# Tuning a minibinder against a bacterial fibronectin type-III domain-containing protein

Target, a bacterial fibronectin type-III domain-containing protein: MRPRSFALFACLLLLSAPVASSQQGAEPTVTDFKAQPLYRAAHLTWKVRGRSERPVTFQILRSDTFVEGPYTEVAVFPSTPAKGTYEYVDKSVGTEAKYYYKLIIKETGEALGPTPTRPYFSPPAT

Starting binder, 92 residues: QYRRYYGDYDYRDAREYLRSLERELDQLGLSELERENFEALRADFLAALARLEARLEAGEISYEEYRRRRREYFDWLYRNFYLAKEFARERQ

Co-folded model of the target and the binder:
């Protein structure tokens, strides 16, 4: 005869009580990667959705003229806790050309783009 | 402001013209970034015109070349102003 049957009911009660923990995607996702032209610059914006329990590293790549590349890194920086909207201004573009941007999360390999932009027209030659 | 005979639009007073463009942009409520962006454009425009005037005074270019290049800078300013206005409007 087993006297521990009440302890088993307590365990079952605990199993029936838990509200599902927030099991949304464990990794944050990036959306709305946009490039807007500025004078001799490009303004990049993106959003991060979901909870981030670990910082991620944003890597911004650019190709000059060709959507196929080659792509070079123009910025690398970490996410900030609780921050959902990010931006970067690329001031290393100054010619009237078409530029293509990619955003990479280095830890996951998630990639957005290529996203095109064309800076404001350069001044006439003096 | 420049007279009509000087101000075939090629010879508008540069600073008066810039103020009129700035007034239009102010009505759109520019962000800090958008304001800084236009100020860089404005600075380069004024610097370019000053260099062009100095070249004319030094005899390095003819008056006809001066007029043509000045018109090119005003056209360039207008195109960039129009883009700035369109982007500010779309942000709203």
């Amino acid at each position: 005869m087993r006297p521990r049957s009440f302890a088993l009911f307590a365990c079952l009660l605990l199993l029936s009580a838990p509200v599902a923990s927030s099991q949304q995607g464990a990794e944050p996702t990036v959306t709305d990667f946009k490039a807007q032209p500025l004078y001799r610059a490009a303004h990049l914006t993106w959003k991060v959705r979901g909870r981030s329990e670990r910082p991620v590293t944003f890597q911004i790549l650019r190709s000059d003229t060709f959507v196929e590349g080659p792509y070079t890194e123009v910025a690398v920086f970490p996410s900030t806790p609780a921050k959902g909207t990010y931006e970067y201004v690329d001031k290393s573009v100054g010619t009237e050309a078409k530029y293509y941007y990619k955003l990479i999360i280095k830890e996951t390999g998630e990639a957005l783009g290529p996203t095109p932009t064309r800076p404001y027209f350069s001044p006439p030659a003096t | 402001q420049y007279r009509r005979y000087y101000g075939d639009y090629d010879y508008r007073d540069a600073r008066e013209y810039l103020r009129s463009l700035e007034r239009e942009l102010d009505q759109l409520g520019l962000s800090e970034l958008e304001r800084e962006n236009f100020e860089a454009l404005r600075a380069d425009f004024l610097a370019a015109l000053a260099r062009l005037e100095a070249r004319l005074e030094a005899g390095e270019i003819s008056y006809e070349e001066y007029r043509r290049r000045r018109r090119e800078y005003f056209d360039w300013l207008y195109r960039n102003f129009y883009l700035a206005k369109e982007f500010a409007r779309e942000r709203q």

The site combines strand residues, including target Leu38, His43 and Val89, with loops carrying Tyr39, Arg40 and Tyr120 through Pro124. The binder's third helix lies mainly against target Leu38 and Tyr39, and its fourth follows the stretch from Tyr120.

All structures and binding effects here are computed predictions, not measurements. Each mutant is compared with the parent, meaning the best design so far.

## 1. Binder Asn37 and Ala84

With asparagine 37 to phenylalanine and alanine 84 to tryptophan in place, the binder is predicted to bind far worse. In the parent, Asn37 on helix 3 hydrogen-bonds to the backbone of target Tyr39, and Ala84 on helix 4 sits against target Tyr120. Phenylalanine cannot make that bond, and both replacements need more room. The mutant has no reliable docking position, so these are only possible explanations.

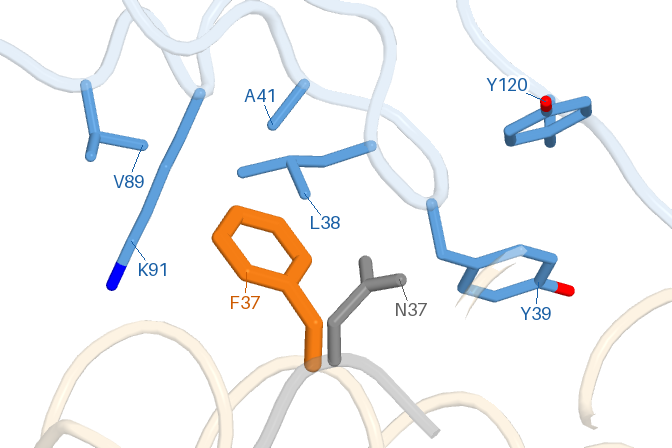
Asparagine 37 to phenylalanine near target Leu38, Tyr39 and Tyr120, with the old side chain gray, the new one orange and the target blue. Dashes in these pictures mark polar contacts in a single prediction; the text counts only contacts that most of the models share.

## 2. Binder Leu33 and Leu83

Engineer in leucine 33 to phenylalanine and leucine 83 to phenylalanine, and the target is expected to find a much looser partner. Leu33 normally nestles against target Leu38, His43 and Val89, and Leu83 against target Tyr120 and Phe121. Rigid rings may fit less well, though this mutant cannot be placed with confidence either.

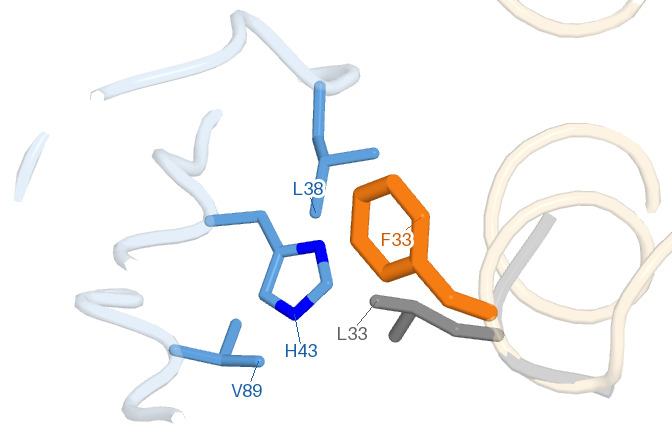
Leucine 33 to phenylalanine, laid onto the parent's pose, beside target Leu38, His43 and Val89.

## 3. Binder Asn37 and Tyr73

Introducing asparagine 37 to histidine and tyrosine 73 to aspartate is a large predicted setback. The parent's Tyr73, on helix 4, rests on target Pro124 and hydrogen-bonds to its backbone. Aspartate offers charge where a ring covered proline, and histidine may not reproduce Asn37's bonding geometry. No dependable pose emerges to check either idea.

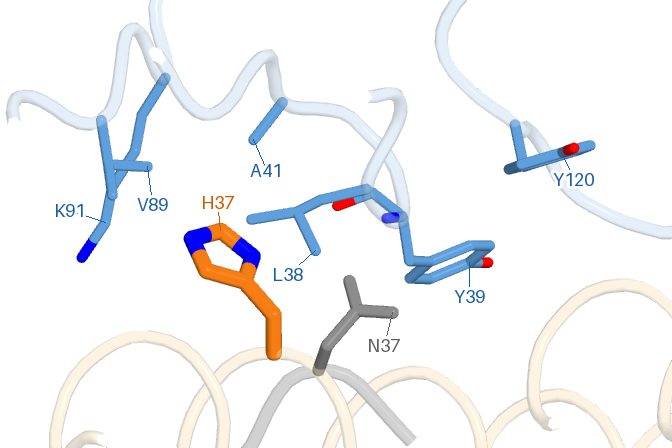
Asparagine 37 to histidine near target Leu38, Tyr39 and Tyr120.

## 4. Binder Arg51 and Tyr73

Given arginine 51 to lysine and tyrosine 73 to tryptophan, the binder's modelled hold tightens greatly. Where Tyr73 engaged only target Pro124, Trp73 covers Pro123, Pro124 and Thr126 and hydrogen-bonds to the Ala125 backbone. On helix 3, Arg51 only grazed target Thr126, whereas Lys51 packs and hydrogen-bonds there. Binder Leu52 and Arg69 also reach that threonine.

Tryptophan's broad face suits proline rings, and the wider coverage probably outweighs the loss of binder Ala84's backbone bond to target Tyr120. The two changes cannot be credited separately, and both go into the new parent.

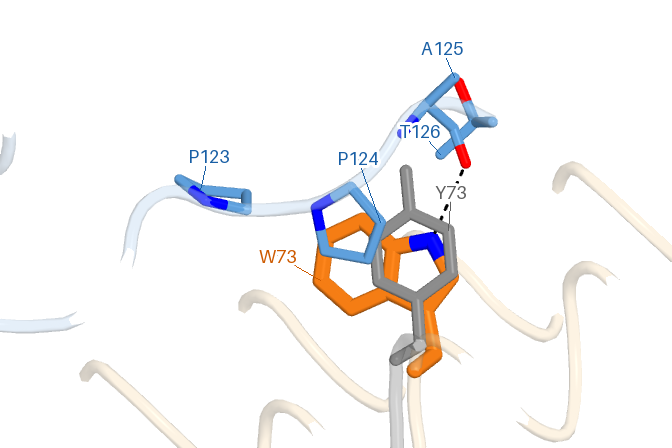
Tyrosine 73 to tryptophan against target Pro123, Pro124, Ala125 and Thr126.

## 5. Binder Ala84 and Phe87

Alanine 84 to leucine with phenylalanine 87 to arginine strengthens predicted binding. Ala84 by now hardly reaches target Tyr120, and the longer leucine makes a nonpolar contact with it. Further along helix 4, Phe87 lay on target Pro37, Arg118 and Tyr120; Arg87 instead runs along target Leu38 and hydrogen-bonds to His43, using both its hydrocarbon stem and its polar tip.

Binder Glu36 also gains a salt bridge to target Lys91, while a few contacts elsewhere lapse. Both changes carry forward, making this mutant the parent.

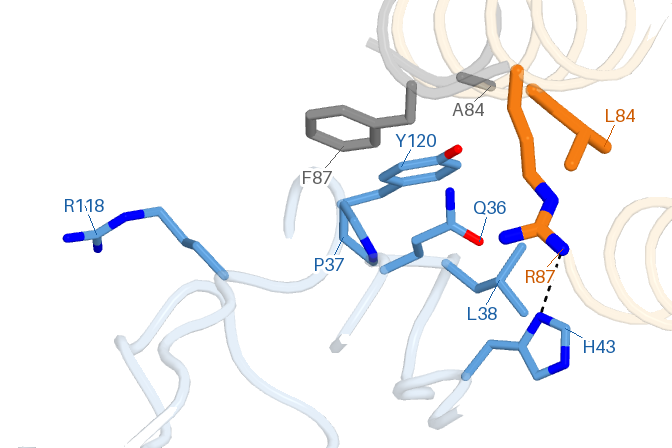
Phenylalanine 87 to arginine and alanine 84 to leucine near target Pro37, Leu38, His43 and Tyr120.

## 6. Binder Ala40 and Leu83

Against the parent, the mutant with alanine 40 to aspartate and leucine 83 to phenylalanine loses on predicted affinity. Phe83 keeps leucine's contacts with target Tyr120 and Phe121. On helix 3, Asp40 mostly gives up alanine's contact with target Tyr39. A carboxylate may be unwelcome beside that ring, but Phe83 could also contribute.

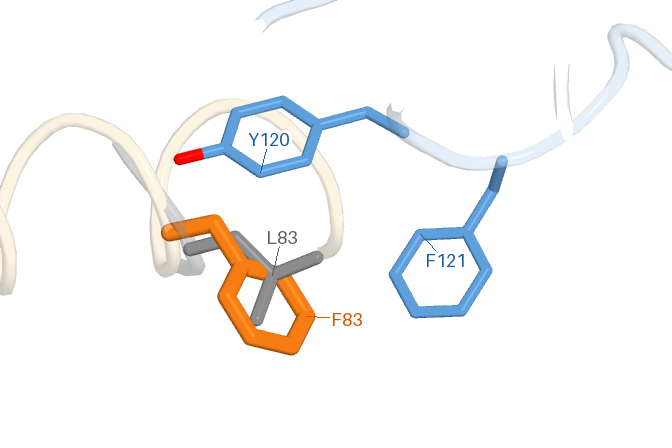
Leucine 83 to phenylalanine beside target Tyr120 and Phe121.

## 7. Binder Trp76 and Asn80

With tryptophan 76 to serine and asparagine 80 to tyrosine, both on helix 4, predicted binding is worse. Trp76 spans target Tyr39, Phe121, Pro123 and Pro124 and hydrogen-bonds to the Phe121 and Ser122 backbone; serine scarcely reaches the target. Tyr80 trades asparagine's bond to the target Phe121 backbone for one to Tyr39's, also touching Leu38 and Tyr120. The binder shifts and loses its salt bridges to target Arg40 and Lys91, which the new packing apparently cannot repay.

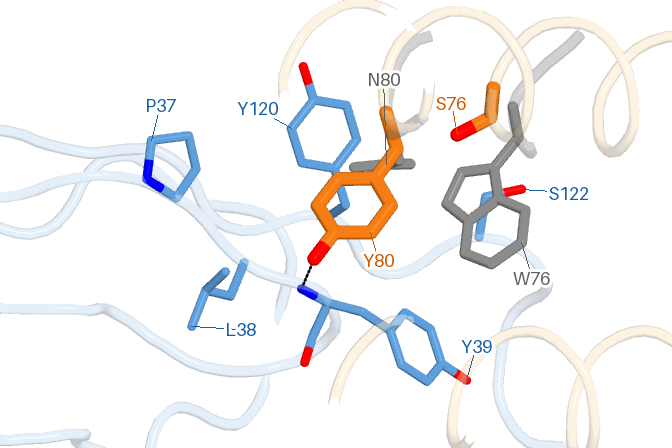
Tryptophan 76 to serine and asparagine 80 to tyrosine near target Leu38, Tyr39, Tyr120 and Ser122, with the parent laid onto the new pose.

## 8. Binder Ala40 and Arg69

Build in alanine 40 to serine and arginine 69 to phenylalanine, and the target is predicted to find an essentially unchanged partner. Small, uncharged Ser40 still touches target Tyr39. Phe69, on helix 4, keeps arginine's packing on target Thr126 without its backbone bond. Binder Lys51 lets go of Thr126 and Trp73 loses its bond to target Ala125, suggesting these bonds are dispensable. The parent stays.

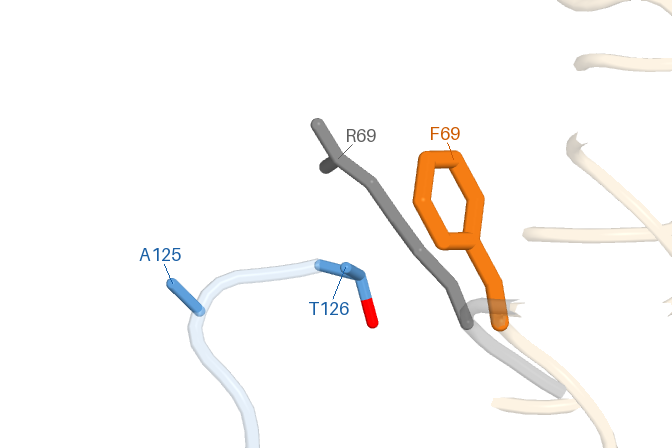
Arginine 69 to phenylalanine beside target Ala125 and Thr126.

## 9. Binder Arg69 and Trp76

Introducing arginine 69 to leucine and tryptophan 76 to isoleucine is a major setback for computed binding. Leu69 leaves target Thr126, and Ile76 only brushes target Tyr39, Phe121 and Pro123. The binder shifts, breaking its Asp44 salt bridge to target Arg40. Isoleucine has neither tryptophan's broad ring nor its hydrogen-bond donor, so hydrophobicity alone seems insufficient, although Leu69 may share the blame.

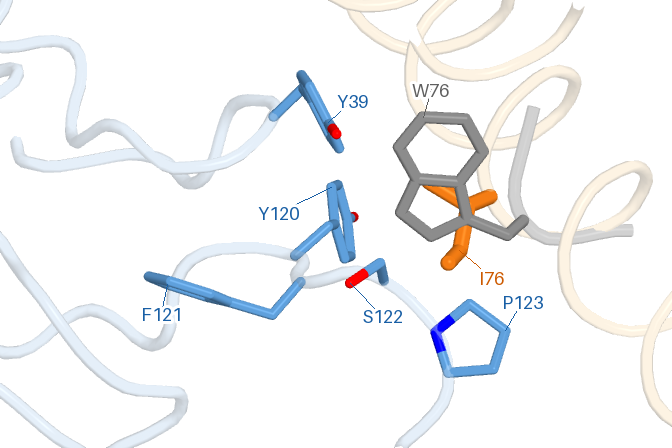
Tryptophan 76 to isoleucine near target Tyr39, Phe121 and Pro123, with the parent laid onto the new pose.

## 10. Binder Asp10 and Leu52

Given aspartate 10 to arginine and leucine 52 to isoleucine, the predicted grip stays about the same. Position 10 lies in a loop with no steady target contact either way. Ile52, on helix 3, touches target Thr126 as leucine did. Binder Lys51's bond to that threonine again disappears without evident cost. Neither change is kept.

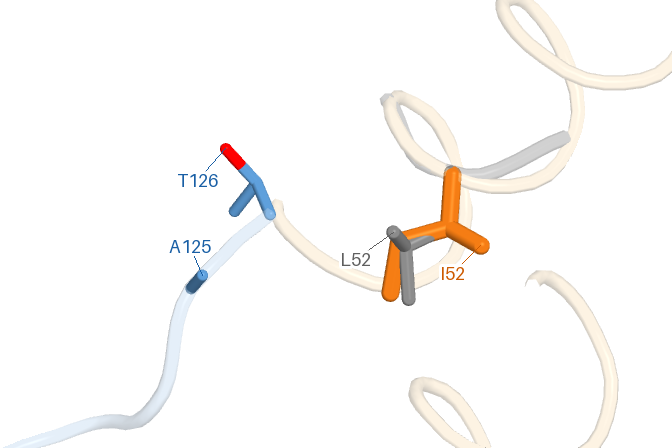
Leucine 52 to isoleucine beside target Ala125 and Thr126.

## 11. Binder Asn80 and Leu84

Asparagine 80 to phenylalanine with leucine 84 to tyrosine weakens modelled binding. Phe80 touches target Tyr39, Tyr120 and Phe121 but forfeits asparagine's bond to the Phe121 backbone. Tyr84 leaves target Tyr120, and binder Leu83 loses its backbone bond to that residue. The added rings seem to disturb a close fit along this loop.

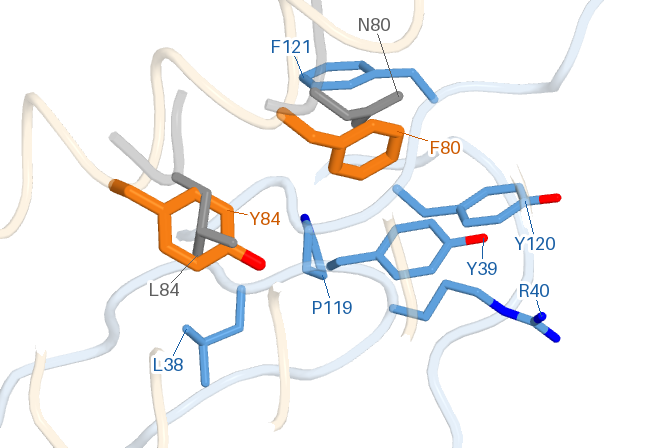
Asparagine 80 to phenylalanine and leucine 84 to tyrosine near target Tyr39, Tyr120 and Phe121.

## 12. Binder Leu33 and Arg55

Against the parent, the mutant with leucine 33 to histidine and arginine 55 to histidine loses on computed affinity. His33 gains a hydrogen bond to target Glu87 but drops leucine's contact with target Leu38. At the other end of helix 3, His55 loses arginine's packing and backbone bond at target Thr126, perhaps being too short. Binder Leu52 slips off that threonine too.

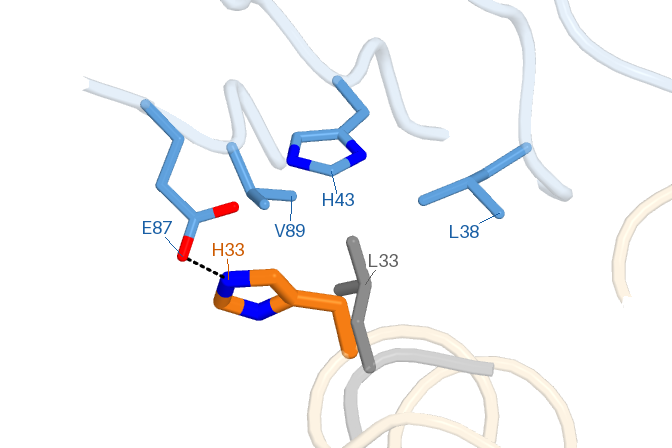
Leucine 33 to histidine among target Leu38, His43, Glu87 and Val89.

## 13. Binder Asn37 and Lys51

With asparagine 37 to alanine and lysine 51 to leucine in place, the binder is expected to bind much worse. Ala37 loses the bond to the target Tyr39 backbone and most contact with Leu38 and Tyr39. Leu51 still touches target Thr126, without hydrogen-bonding. Since mutants 8 and 10 lose that bond harmlessly, position 37 is the likelier cause.

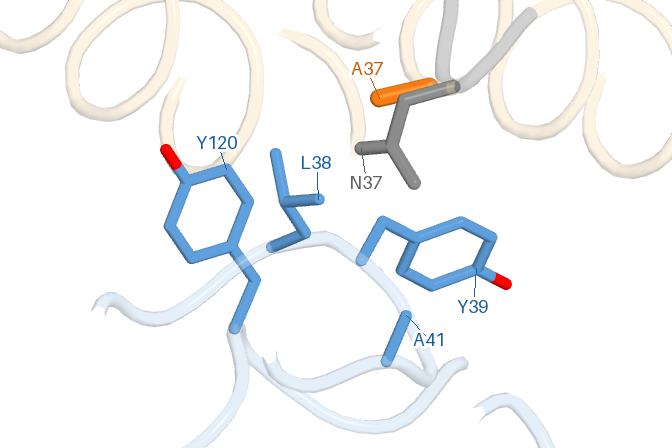
Asparagine 37 to alanine near target Leu38, Tyr39 and Tyr120.

## 14. Binder Glu36 and Arg79

Engineer in glutamate 36 to lysine and arginine 79 to tyrosine, and the target meets a far looser partner in the prediction. Tyr79, on helix 4, rests on target Phe121 just as arginine did. On helix 3, Lys36 loses glutamate's salt bridge to target Lys91 and makes no steady contact. Swapping attraction for like charges plausibly explains the drop, though this change is not tested alone.

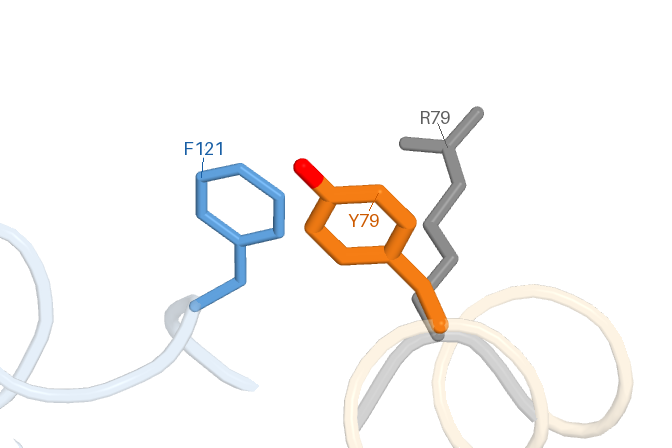
Arginine 79 to tyrosine beside target Phe121.

## 15. Binder Leu83 and Arg87

Introducing leucine 83 to tryptophan and arginine 87 to serine sets predicted binding back. Trp83 keeps target Phe121 but exchanges Tyr120 for Pro37 and Arg118. Ser87 hydrogen-bonds to target Gln36 and Pro37 in place of arginine's contacts with Leu38 and His43. Binder Leu84 also leaves target Tyr120, and the salt bridge to target Lys91 breaks, so the new contacts apparently fall short of the old.

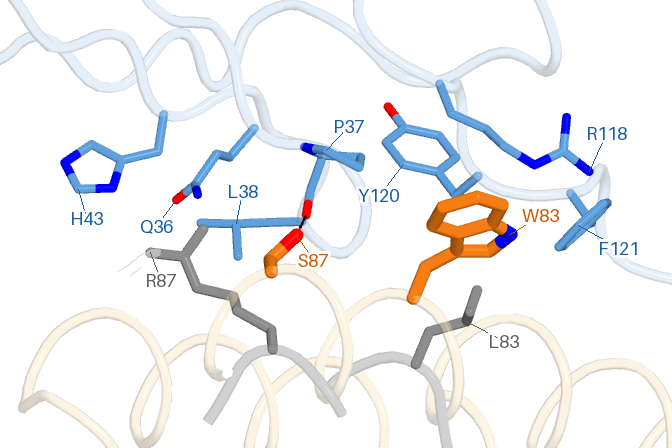
Leucine 83 to tryptophan and arginine 87 to serine near target Gln36, Pro37, His43, Arg118 and Tyr120.

## 16. Binder Asn37 and Trp73

Given asparagine 37 to valine and tryptophan 73 to proline, the modelled hold loosens sharply. Val37 touches target Leu38 and Tyr120 but loses Tyr39 and its backbone bond. Pro73 retains only target Pro124 from tryptophan's wide footprint, and proline may also distort helix 4. Either change could be costly.

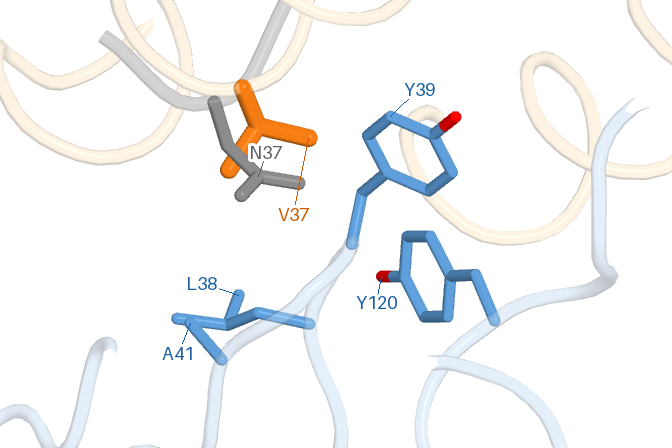
Asparagine 37 to valine near target Leu38, Tyr39 and Tyr120.

## 17. Binder Asn37 and Glu72

Asparagine 37 to tyrosine with glutamate 72 to phenylalanine greatly weakens predicted binding. The parent's Glu72, on helix 4, lies against target Pro124. No trustworthy pose shows what either new ring does. Still, small, branched and aromatic replacements for Asn37 have all accompanied large losses, suggesting that its size and amide matter together.

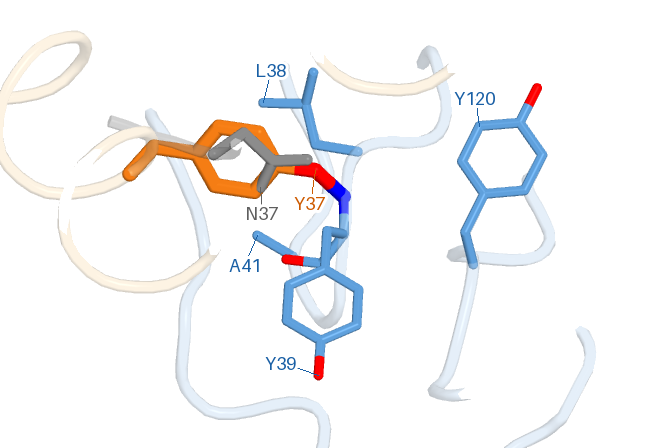
Asparagine 37 to tyrosine near target Leu38, Tyr39 and Tyr120.

## What this target wants

The best design is mutant 5, carrying Lys51, Trp73, Leu84 and Arg87. It is predicted to bind far better than the start, with a confidently modelled interface.

Final binder: QYRRYYGDYDYRDAREYLRSLERELDQLGLSELERENFEALRADFLAALAKLEARLEAGEISYEEYRRRRREWFDWLYRNFYLLKERARERQ

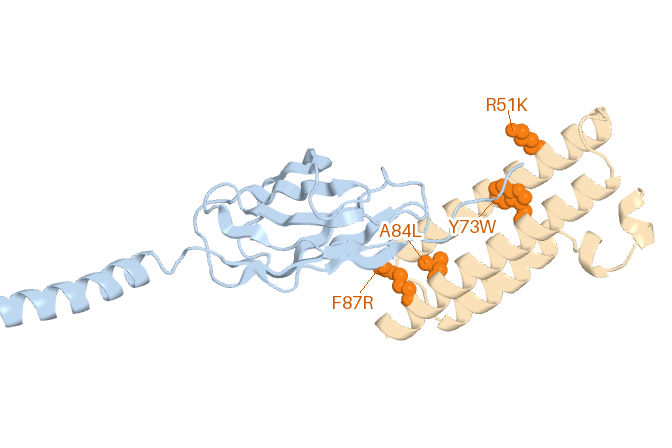
The final complex, with the target pale blue, the binder pale orange and side chains that differ from the start as orange spheres.

Every mutant pairs two changes, so preferences at single positions are inferences. On helix 4, the predictions favor tryptophans at binder positions 73 and 76, covering the target's prolines and bonding to the nearby backbone. They also favor Asn80 against target Phe121, leucines at 83 and 84 against target Tyr120, and a long polar Arg87 reaching target His43.

On helix 3, they favor Leu33 on the target's strand patch, Asn37 bonding to the target Tyr39 backbone, and a small uncharged residue at 40. Acidic residues at binder 36 and 44 complement target Lys91 and Arg40. Around target Thr126, packing from binder 52, 55 and 69 appears more useful than Lys51's hydrogen bond.

The predictions argue against replacing Asn37, shrinking either tryptophan, putting a positive charge at binder 36, or placing rings at binder 33, 80, 83 and 84.